# A nanobody against an Aminobacter porin

The target is a porin from an unclassified Aminobacter, possibly a single domain of it: MVRGGVDVALGSIATGRVAVQYVNDEPGYYRAALGGSEWSVLAAVDIKATDTVAVNLVGAWYDDGPSGLVQREWEASVGLNWQPFGNNSLQIRPEITYVNNRDVDDNWGATLRFQRNF

The starting nanobody, numbered sequentially rather than by an antibody scheme, is: QVKLQQSGGGLVQPGGSLRLSCAASESLSNFLFVGWYRQAPGNQRELVATISFAGAIDYADSVKGRFTISRDNAKNTVYLQMNNLEPGDTAVYYCNLLGLGKGANLVDYWGQGTQVTVSS

The two are predicted to dock like this:
Amino acid sequence: MVRGGVDVALGSIATGRVAVQYVNDEPGYYRAALGGSEWSVLAAVDIKATDTVAVNLVGAWYDDGPSGLVQREWEASVGLNWQPFGNNSLQIRPEITYVNNRDVDDNWGATLRFQRNF
Amino acid sequence: QVKLQQSGGGLVQPGGSLRLSCAASESLSNFLFVGWYRQAPGNQRELVATISFAGAIDYADSVKGRFTISRDNAKNTVYLQMNNLEPGDTAVYYCNLLGLGKGANLVDYWGQGTQVTVSS
């Protein structure tokens, strides 16, 4: 497996991450975790939108692998982390997700999480 | 440091069902993939099922239609429902969380393992 990537500041409030990954034909668990793809591109952006709200964006693209049968082509998520008290004692995290597939129907989801740390 | 606590294994007759659980010490949405692997004696560890960060699900061919992976993000827990169990499903089952670390590094966390035994 070969992987390269970079973290970059995007102004004063955001950080971007990009990685390119190649997984050869070894039948290891990393290839299985990537759904059989050889090439993948991963990107994430973390934004401190306010003192109490952070935004997280994640995207991934996957090739169709040596089999030509990998369905997952790209996927994305948009999430917020709202900390109304300015710390991690309460976190409110809505998220929307989307999966684009090559030959089958796409999927999407939405979740809302409340996390209380004492 | 992420901690994983597995539960739910055991001995069952062929055709029976078990549900495995894996509770994480932090949010599952922090991980690119969450999943289940198994290792029978004398074999390599193999994939059973995974869910990606966006909800894409993949199964090993040998378990499709019998096993169902799911997650409860509110409880930080991933599940494996195993139906119509066969003697060939006998193995130690491991949950795995695969994260995207800094510099785009992959960061793995593994559960302690849960024995599942299918025999008459």

Nothing here is measured in a lab: every structure is computed, and every effect is judged by prediction.

## The CDR1 loop

The first variant, S29D in CDR1, outperforms the starting design in silico. The binder's Ser29 only grazes the target's Glu95, whereas Asp29 forms salt bridges with the target's Arg93 and Arg113. A carboxylate suits this pair of positive side chains, and the pairing probably accounts for the gain.

Contacts also move elsewhere. The binder's Leu106 settles against the target's Leu42, and its Asp108 gains a salt bridge with the target's Arg3. Meanwhile, binder residues Phe33, Ala56 and Ala104 let go of the target's Arg72, Val99 and Ala19, respectively. S29D is carried forward, and this variant becomes the current lead.

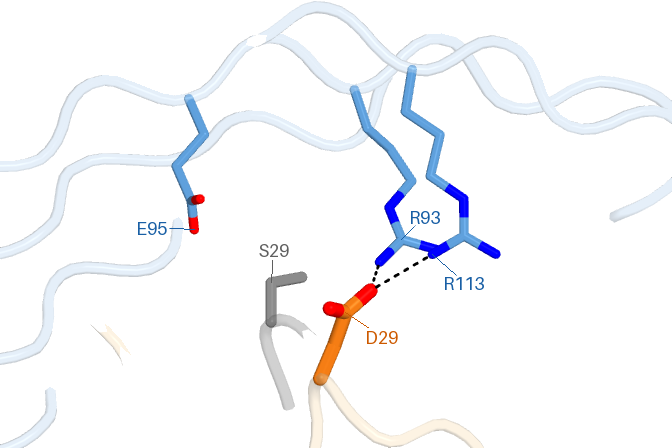
S29D beside the target's Arg93, Glu95 and Arg113, with the old side chain in gray, the new one in orange and target residues in blue. In every panel, a dashed line is a polar contact in that particular model; the discussion ignores those that don't recur across predictions.

## CDR2 and CDR3 along the target's strands

L100T, in CDR3, underperforms the current lead in silico by a wide margin. The binder's Leu100 rests against the target's Arg17, whose long aliphatic stem can serve as a nonpolar surface. Threonine is shorter and more polar, and may be unable to cover that stem. The variant cannot be placed reliably on the target, so this reading rests on the old contact alone. Leu100 stays.

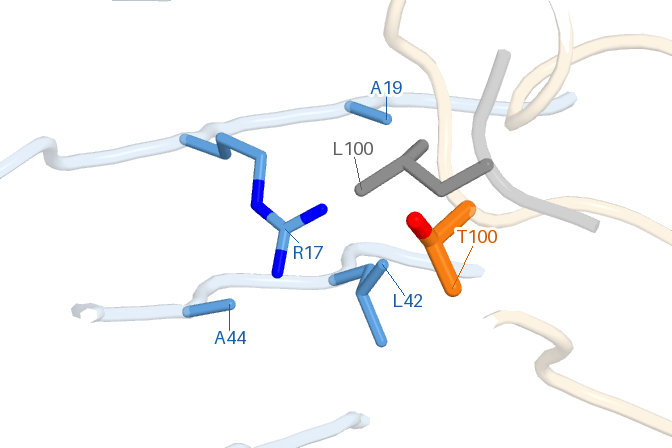
L100T with the target's Arg17, Ala19, Leu42 and Ala44.

With F53Y, in CDR2, the design underperforms severely in silico. The binder's Phe53 lies across two stretches of target strand, one made of Val58, Gly59 and Ala60, the other of Glu75, Ala76 and Ser77. These mostly small residues leave room for a flat ring. Tyrosine adds only a hydroxyl, yet no dependable binding pose emerges. The site may lack either the space for that group or a hydrogen-bond partner for it, and the change is dropped.

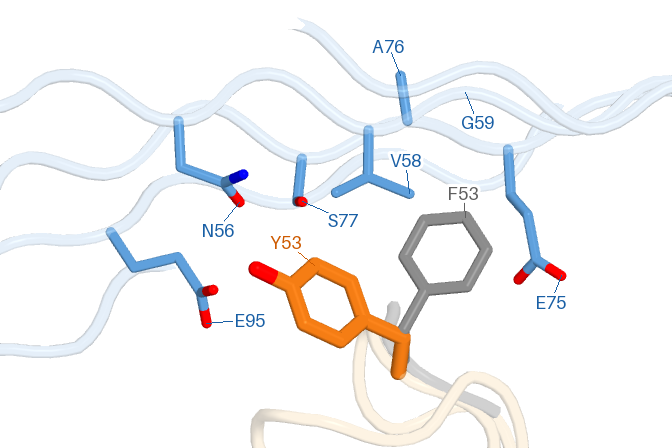
F53Y laid onto the earlier design's pose, near the target's Val58, Gly59, Glu75, Ala76 and Ser77.

D58S, further along CDR2, also underperforms heavily in silico. In the current lead, the binder's Asp58 makes a salt bridge with Arg72, on a target loop. Serine has neither the charge nor the reach of aspartate, and the modelled complex becomes uncertain. The salt bridge may be one of the anchors that fix the nanobody's orientation, and Asp58 is retained.

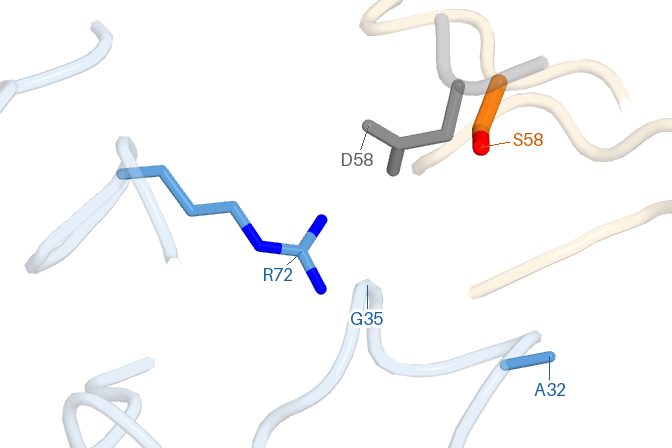
D58S with the target's Ala32, Gly35 and Arg72.

Back at binder position 53, F53S greatly underperforms the current lead in silico. Serine removes the ring that covers the target from Val58 to Ala60 and from Glu75 to Ser77, and no convincing pose is found. Taken with the tyrosine variant, this suggests a site that needs a broad nonpolar face and tolerates little added to its edge. Phe53 remains.

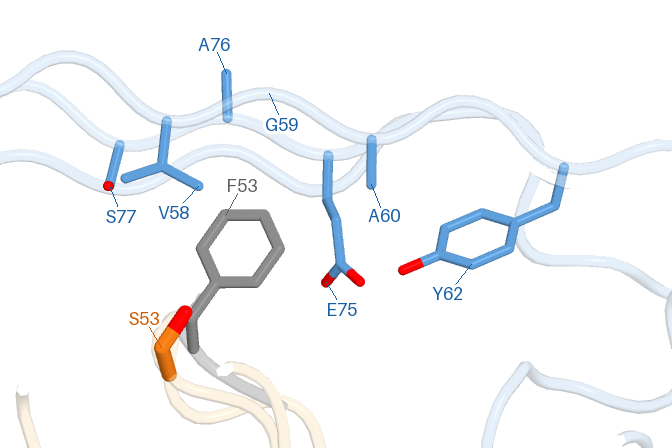
F53S laid onto the earlier design's pose, among the target's Val58, Gly59, Ala60, Tyr62, Glu75 and Ser77.

The CDR3 variant G101W underperforms by a large margin in silico. The binder's Gly101 makes only faint contact with the target's Arg17. Tryptophan could in principle stack on an arginine, but this variant yields no trustworthy pose. The indole may be too bulky, or the loop may need a backbone shape that glycine adopts most easily. The glycine is kept.

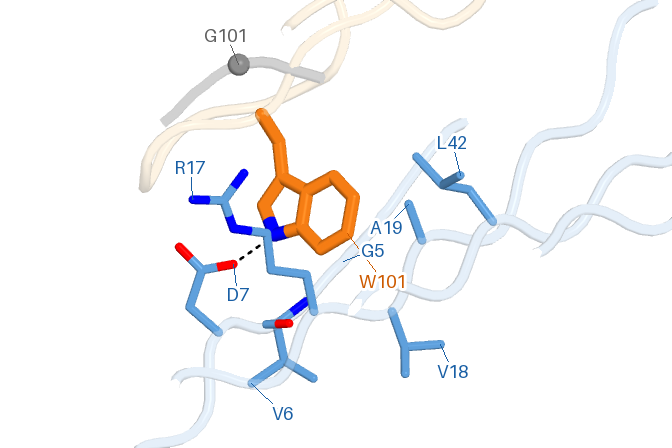
G101W with the target's Gly5, Val6, Asp7, Arg17, Val18 and Ala19.

For A54Y, in CDR2, the result in silico is again severe underperformance. The binder's Ala54 sits against the target's Glu75, right beside the Phe53 ring. With tyrosine there, the position of the nanobody is left unresolved. A large side chain could plausibly prop this part of the loop away from the strands, and Ala54 stays.

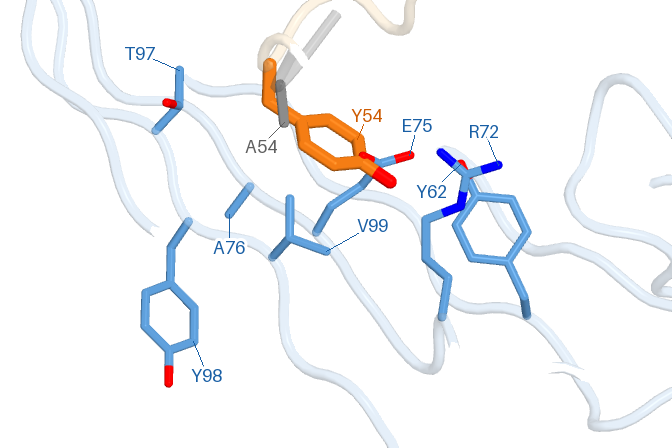
A54Y laid onto the earlier design's pose, near the target's Tyr62, Arg72, Glu75, Thr97 and Val99.

## The middle of CDR3

A104G outperforms the current lead in silico, and by a wide margin. The binder's Ala104 presses on the target's Gly5 and Val6. Gly104 instead skims a longer stretch of the target, from Gly4 to Asp7, along with Val18 and Ala19. New packing appears further away, where binder residues Arg45, Ala54 and Ala56 meet the target's Tyr29, Thr97 and Val99, respectively.

Position 104 itself gains no firm contact, so the benefit is probably indirect. Losing the methyl group may let CDR3 lie flatter on the strands and the rest of the nanobody seat more closely. The current lead now carries S29D and A104G.

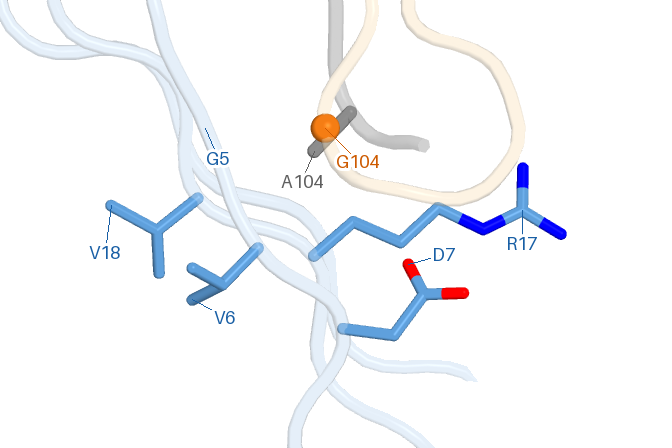
A104G with the target's Gly5, Val6, Asp7, Arg17 and Val18.

Two residues along, L106M underperforms the current lead in silico. The binder's Leu106 makes a backbone hydrogen bond to the target's Arg3 and nestles among its Arg3, Ala19, Gln21 and Leu42. Methionine preserves all of this except the contact with Gln21. Its flexible, unbranched chain seems to fill the site less completely than leucine does, and the change is not adopted.

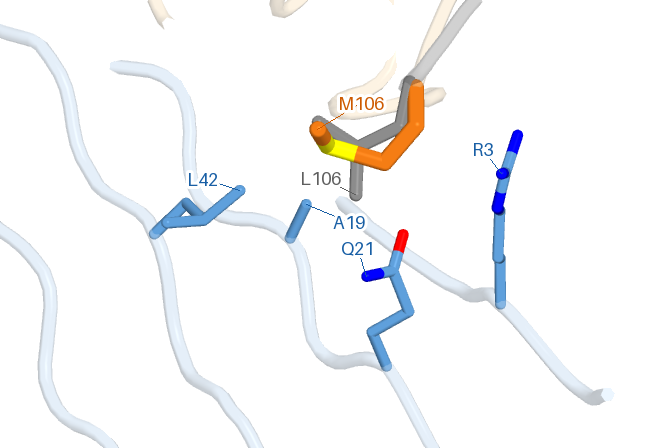
L106M with the target's Arg3, Ala19, Gln21 and Leu42.

L106D, at the same position, likewise underperforms in silico. An aspartate might look like a good partner for the target's Arg3, but Asp106 only brushes it, giving up leucine's packing and backbone hydrogen bond. The binder's Leu100 also loses its hold on the target's Arg17 and Ala43, while its Phe33 regains contact with the target's Arg72. The site appears to value nonpolar bulk over a complementary charge, so leucine stays.

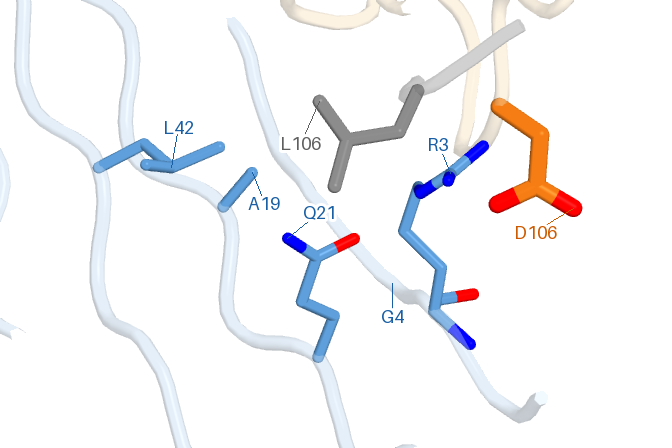
L106D with the target's Arg3, Gly4, Ala19, Gln21 and Leu42.

L100R underperforms the current lead drastically in silico. By now the binder's Leu100 lies against the target's Arg17 and Ala43, and also makes a backbone hydrogen bond to Arg17. Arginine would bring a positive charge close to another, and the variant has no reliable pose. Since the short, polar threonine also fares badly, the likely common thread is the loss of leucine's nonpolar fit. The change is discarded.

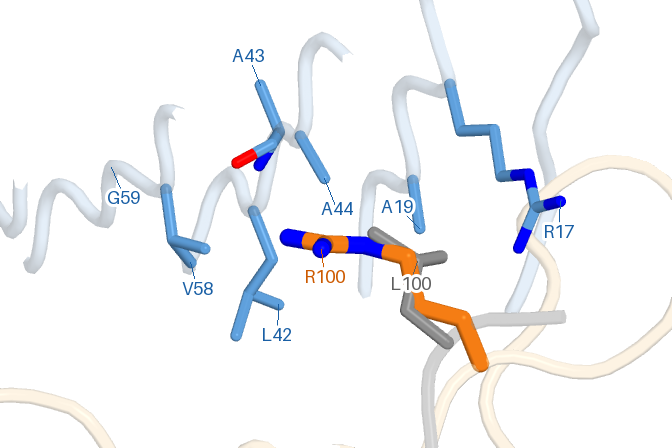
L100R laid onto the earlier design's pose, near the target's Arg17, Ala19, Leu42, Ala43 and Ala44.

When G103A is made, the design underperforms in silico. The binder's Gly103 makes a backbone-to-backbone hydrogen bond with the target's Val6, and its backbone also bonds to the target's Asp7. Ala103 keeps both, so the local contacts do not explain the result. The losses are distant: the binder's Arg45 leaves the target's Tyr29, and its Ala54 leaves the target's Thr97. Both contacts arrived with A104G, which hints that a methyl group here partly undoes that seating. Gly103 is kept.

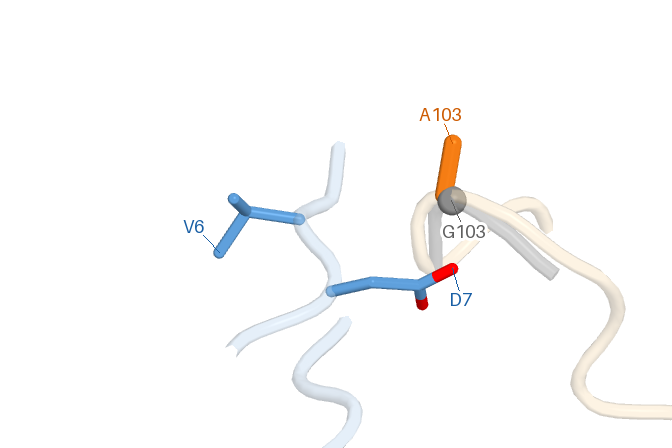
G103A with the target's Val6 and Asp7.

L106F is next, and it underperforms the current lead in silico. The binder's Phe106 still reaches the target's Ala19 and Leu42, but trades Arg3 and Gln21 for Arg17, Val18 and Ala44, and the whole pose shifts. The binder's Asp29 and Leu32 pick up packing against the target's Arg113 and Val58, respectively. In exchange, the binder loses the contacts of Phe33 with the target's Tyr62 and of Arg45 with the target's Tyr29, as well as Leu100's backbone bond to the target's Arg17. The ring apparently fits only by disturbing the rest of the interface, and it is not carried forward.

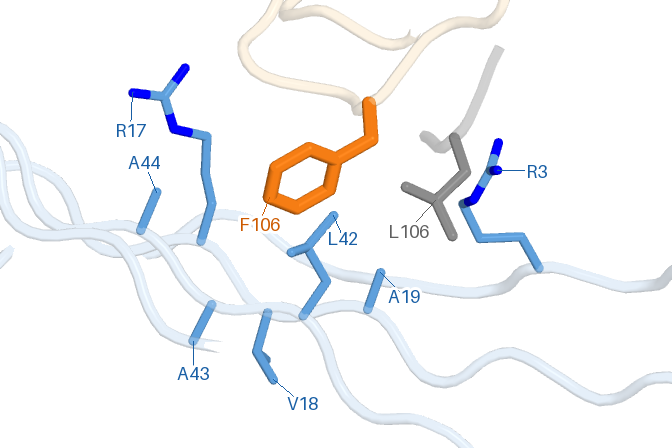
L106F with the target's Arg3, Arg17, Val18, Ala19, Leu42 and Ala44.

## Around the CDR2 and CDR3 anchors

In CDR2, S52R underperforms very markedly in silico. The binder's Ser52 forms a hydrogen bond with the target's Glu75. Arginine could in theory turn that into a salt bridge, but no credible pose results. It is probably too long for a gap that serine already spans, and the target's Arg72 may repel it. Ser52 remains.

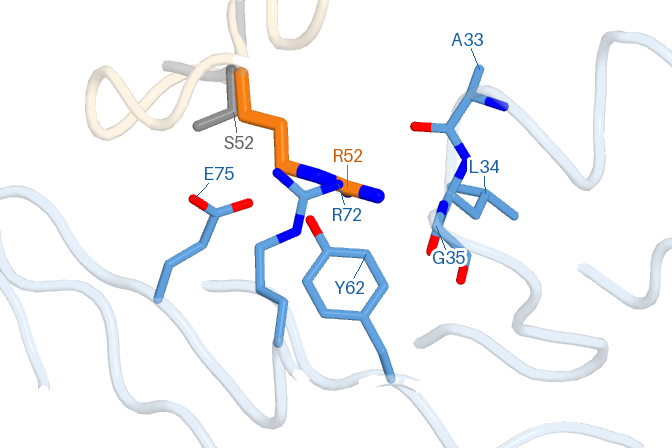
S52R laid onto the earlier design's pose, near the target's Leu34, Tyr62, Arg72 and Glu75.

At the base of CDR3, L98F falls well short, greatly underperforming in silico. The binder's Leu98 has only a glancing contact with the target's Arg3, while Phe98 packs against Tyr30 in a target helix. That new aromatic contact does not explain the drop. One possibility is that the larger ring disturbs the way CDR3 leaves the framework. The current lead keeps Leu98.

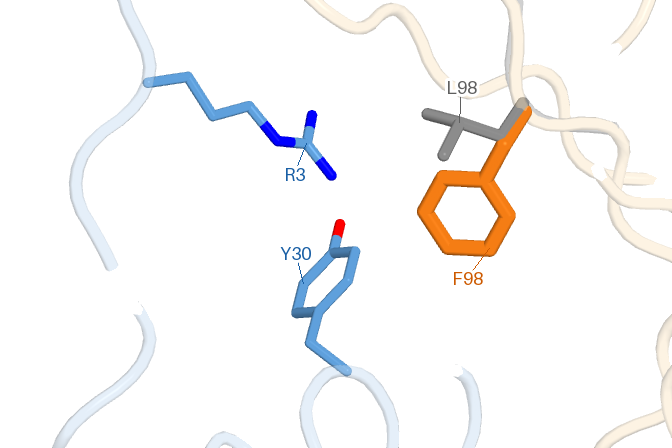
L98F with the target's Arg3 and Tyr30.

With L106Y, the design underperforms in silico by a wide margin. The binder's Tyr106 retains the backbone hydrogen bond to the target's Arg3, but packs on Gly5 and Ala19, abandoning leucine's packing with Arg3, Gln21 and Leu42. The binder also loses the contacts of Leu32 with the target's Leu42 and of Ala54 with the target's Thr97, along with Leu100's backbone bond to the target's Arg17. Its Phe33 returns to the target's Arg72, which is evidently little compensation. Methionine, aspartate, phenylalanine and tyrosine all trail leucine, suggesting that its compact, branched, nonpolar shape is what fits. Leu106 stays.

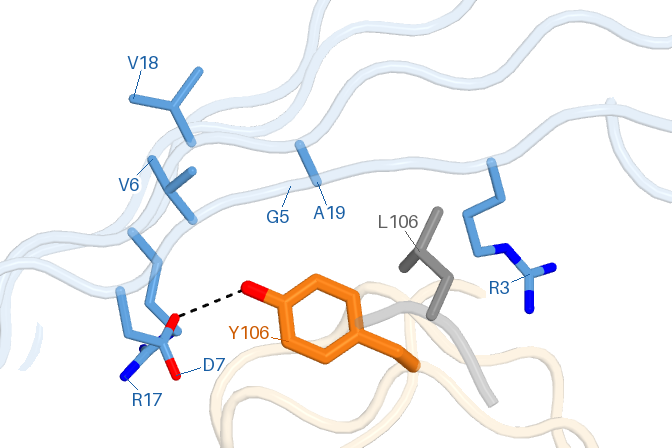
L106Y with the target's Arg3, Gly5, Arg17, Val18 and Ala19.

The neighboring change, V107Y, performs about level with the current lead in silico. The binder's Val107 hardly meets the target's Arg3, and Tyr107 makes no persistent contact with the target at all. This side chain probably points away from the interface, where extra bulk costs little and earns little. The change is left out.

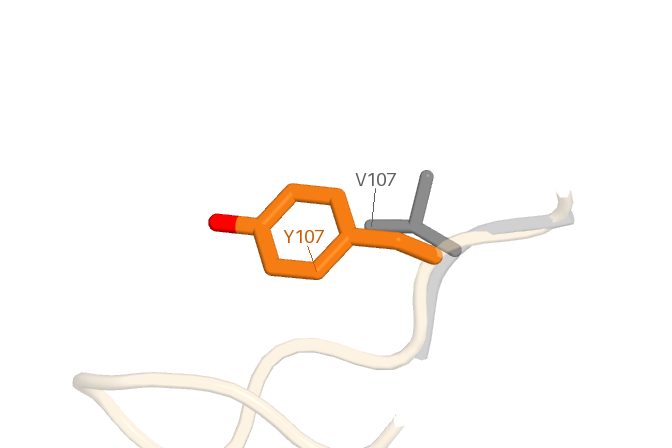
V107Y, with no target residue close enough to be drawn.

K102E, in CDR3, outperforms the current lead in silico. The binder's Lys102 and its replacement, Glu102, both make only light contact with the target's Asp7 and Arg17. Elsewhere, the binder's Ala56 and Asn73 lose their packing against the target's Val99 and Arg113, respectively, so the contacts do not account for the gain. A negative charge may be more comfortable near the target's Arg17, although no salt bridge appears and the acidic Asp7 is close too. The change is kept.

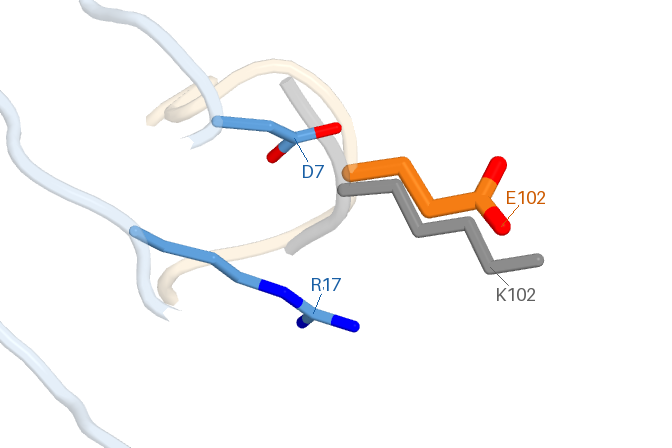
K102E with the target's Asp7 and Arg17.

## The assembled interface

The best design overall combines S29D, A104G and K102E. It far outperforms the starting nanobody in silico, and its interface is predicted with confidence.

Its sequence is: QVKLQQSGGGLVQPGGSLRLSCAASESLDNFLFVGWYRQAPGNQRELVATISFAGAIDYADSVKGRFTISRDNAKNTVYLQMNNLEPGDTAVYYCNLLGLGEGGNLVDYWGQGTQVTVSS

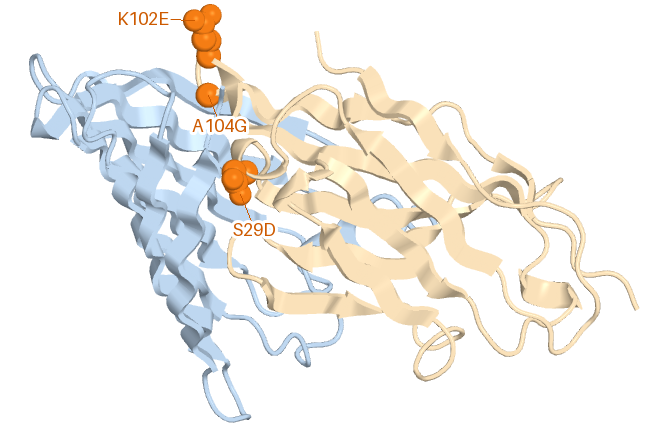
The whole final complex, with the target in pale blue, the binder in pale orange and the side chains that differ from the start as orange spheres.

## What this target wants from a binder

The predictions favor acidic side chains facing the target's arginines. In the final model, binder Asp29 pairs with the target's Arg93 and Arg113, Asp58 with Arg72, and Asp108 with Arg3, though that last pair is never tested directly. Glutamate is also preferred to lysine at binder position 102, for less clear reasons.

They also favor closely fitted nonpolar side chains on the target's strands. The binder needs phenylalanine at 53 to cover the target's Val58 to Ala60 and Glu75 to Ser77. It does best with leucine at 100, against the target's Arg17 and Ala43, and at 106, among the target's Arg3, Ala19, Gln21 and Leu42. Around these sites, binder residues Leu32, Phe33, Tyr37 and Leu47 supply further packing, though their importance is untested.

Where the binder runs close to the target, small residues are favored: serine at 52 and alanine at 54 beside the target's Glu75, and glycine at 101, 103 and 104, where CDR3 passes the target's Gly5 to Asp7 and Arg17.

By these predictions, a design should avoid bulk at those tight positions, a ring at binder position 98, and the loss of the charge at 58. It should also avoid swapping the fitted phenylalanine or leucines, even for close relatives. An opposite charge or a new contact is not enough to raise predicted affinity if the side chain does not fit the space.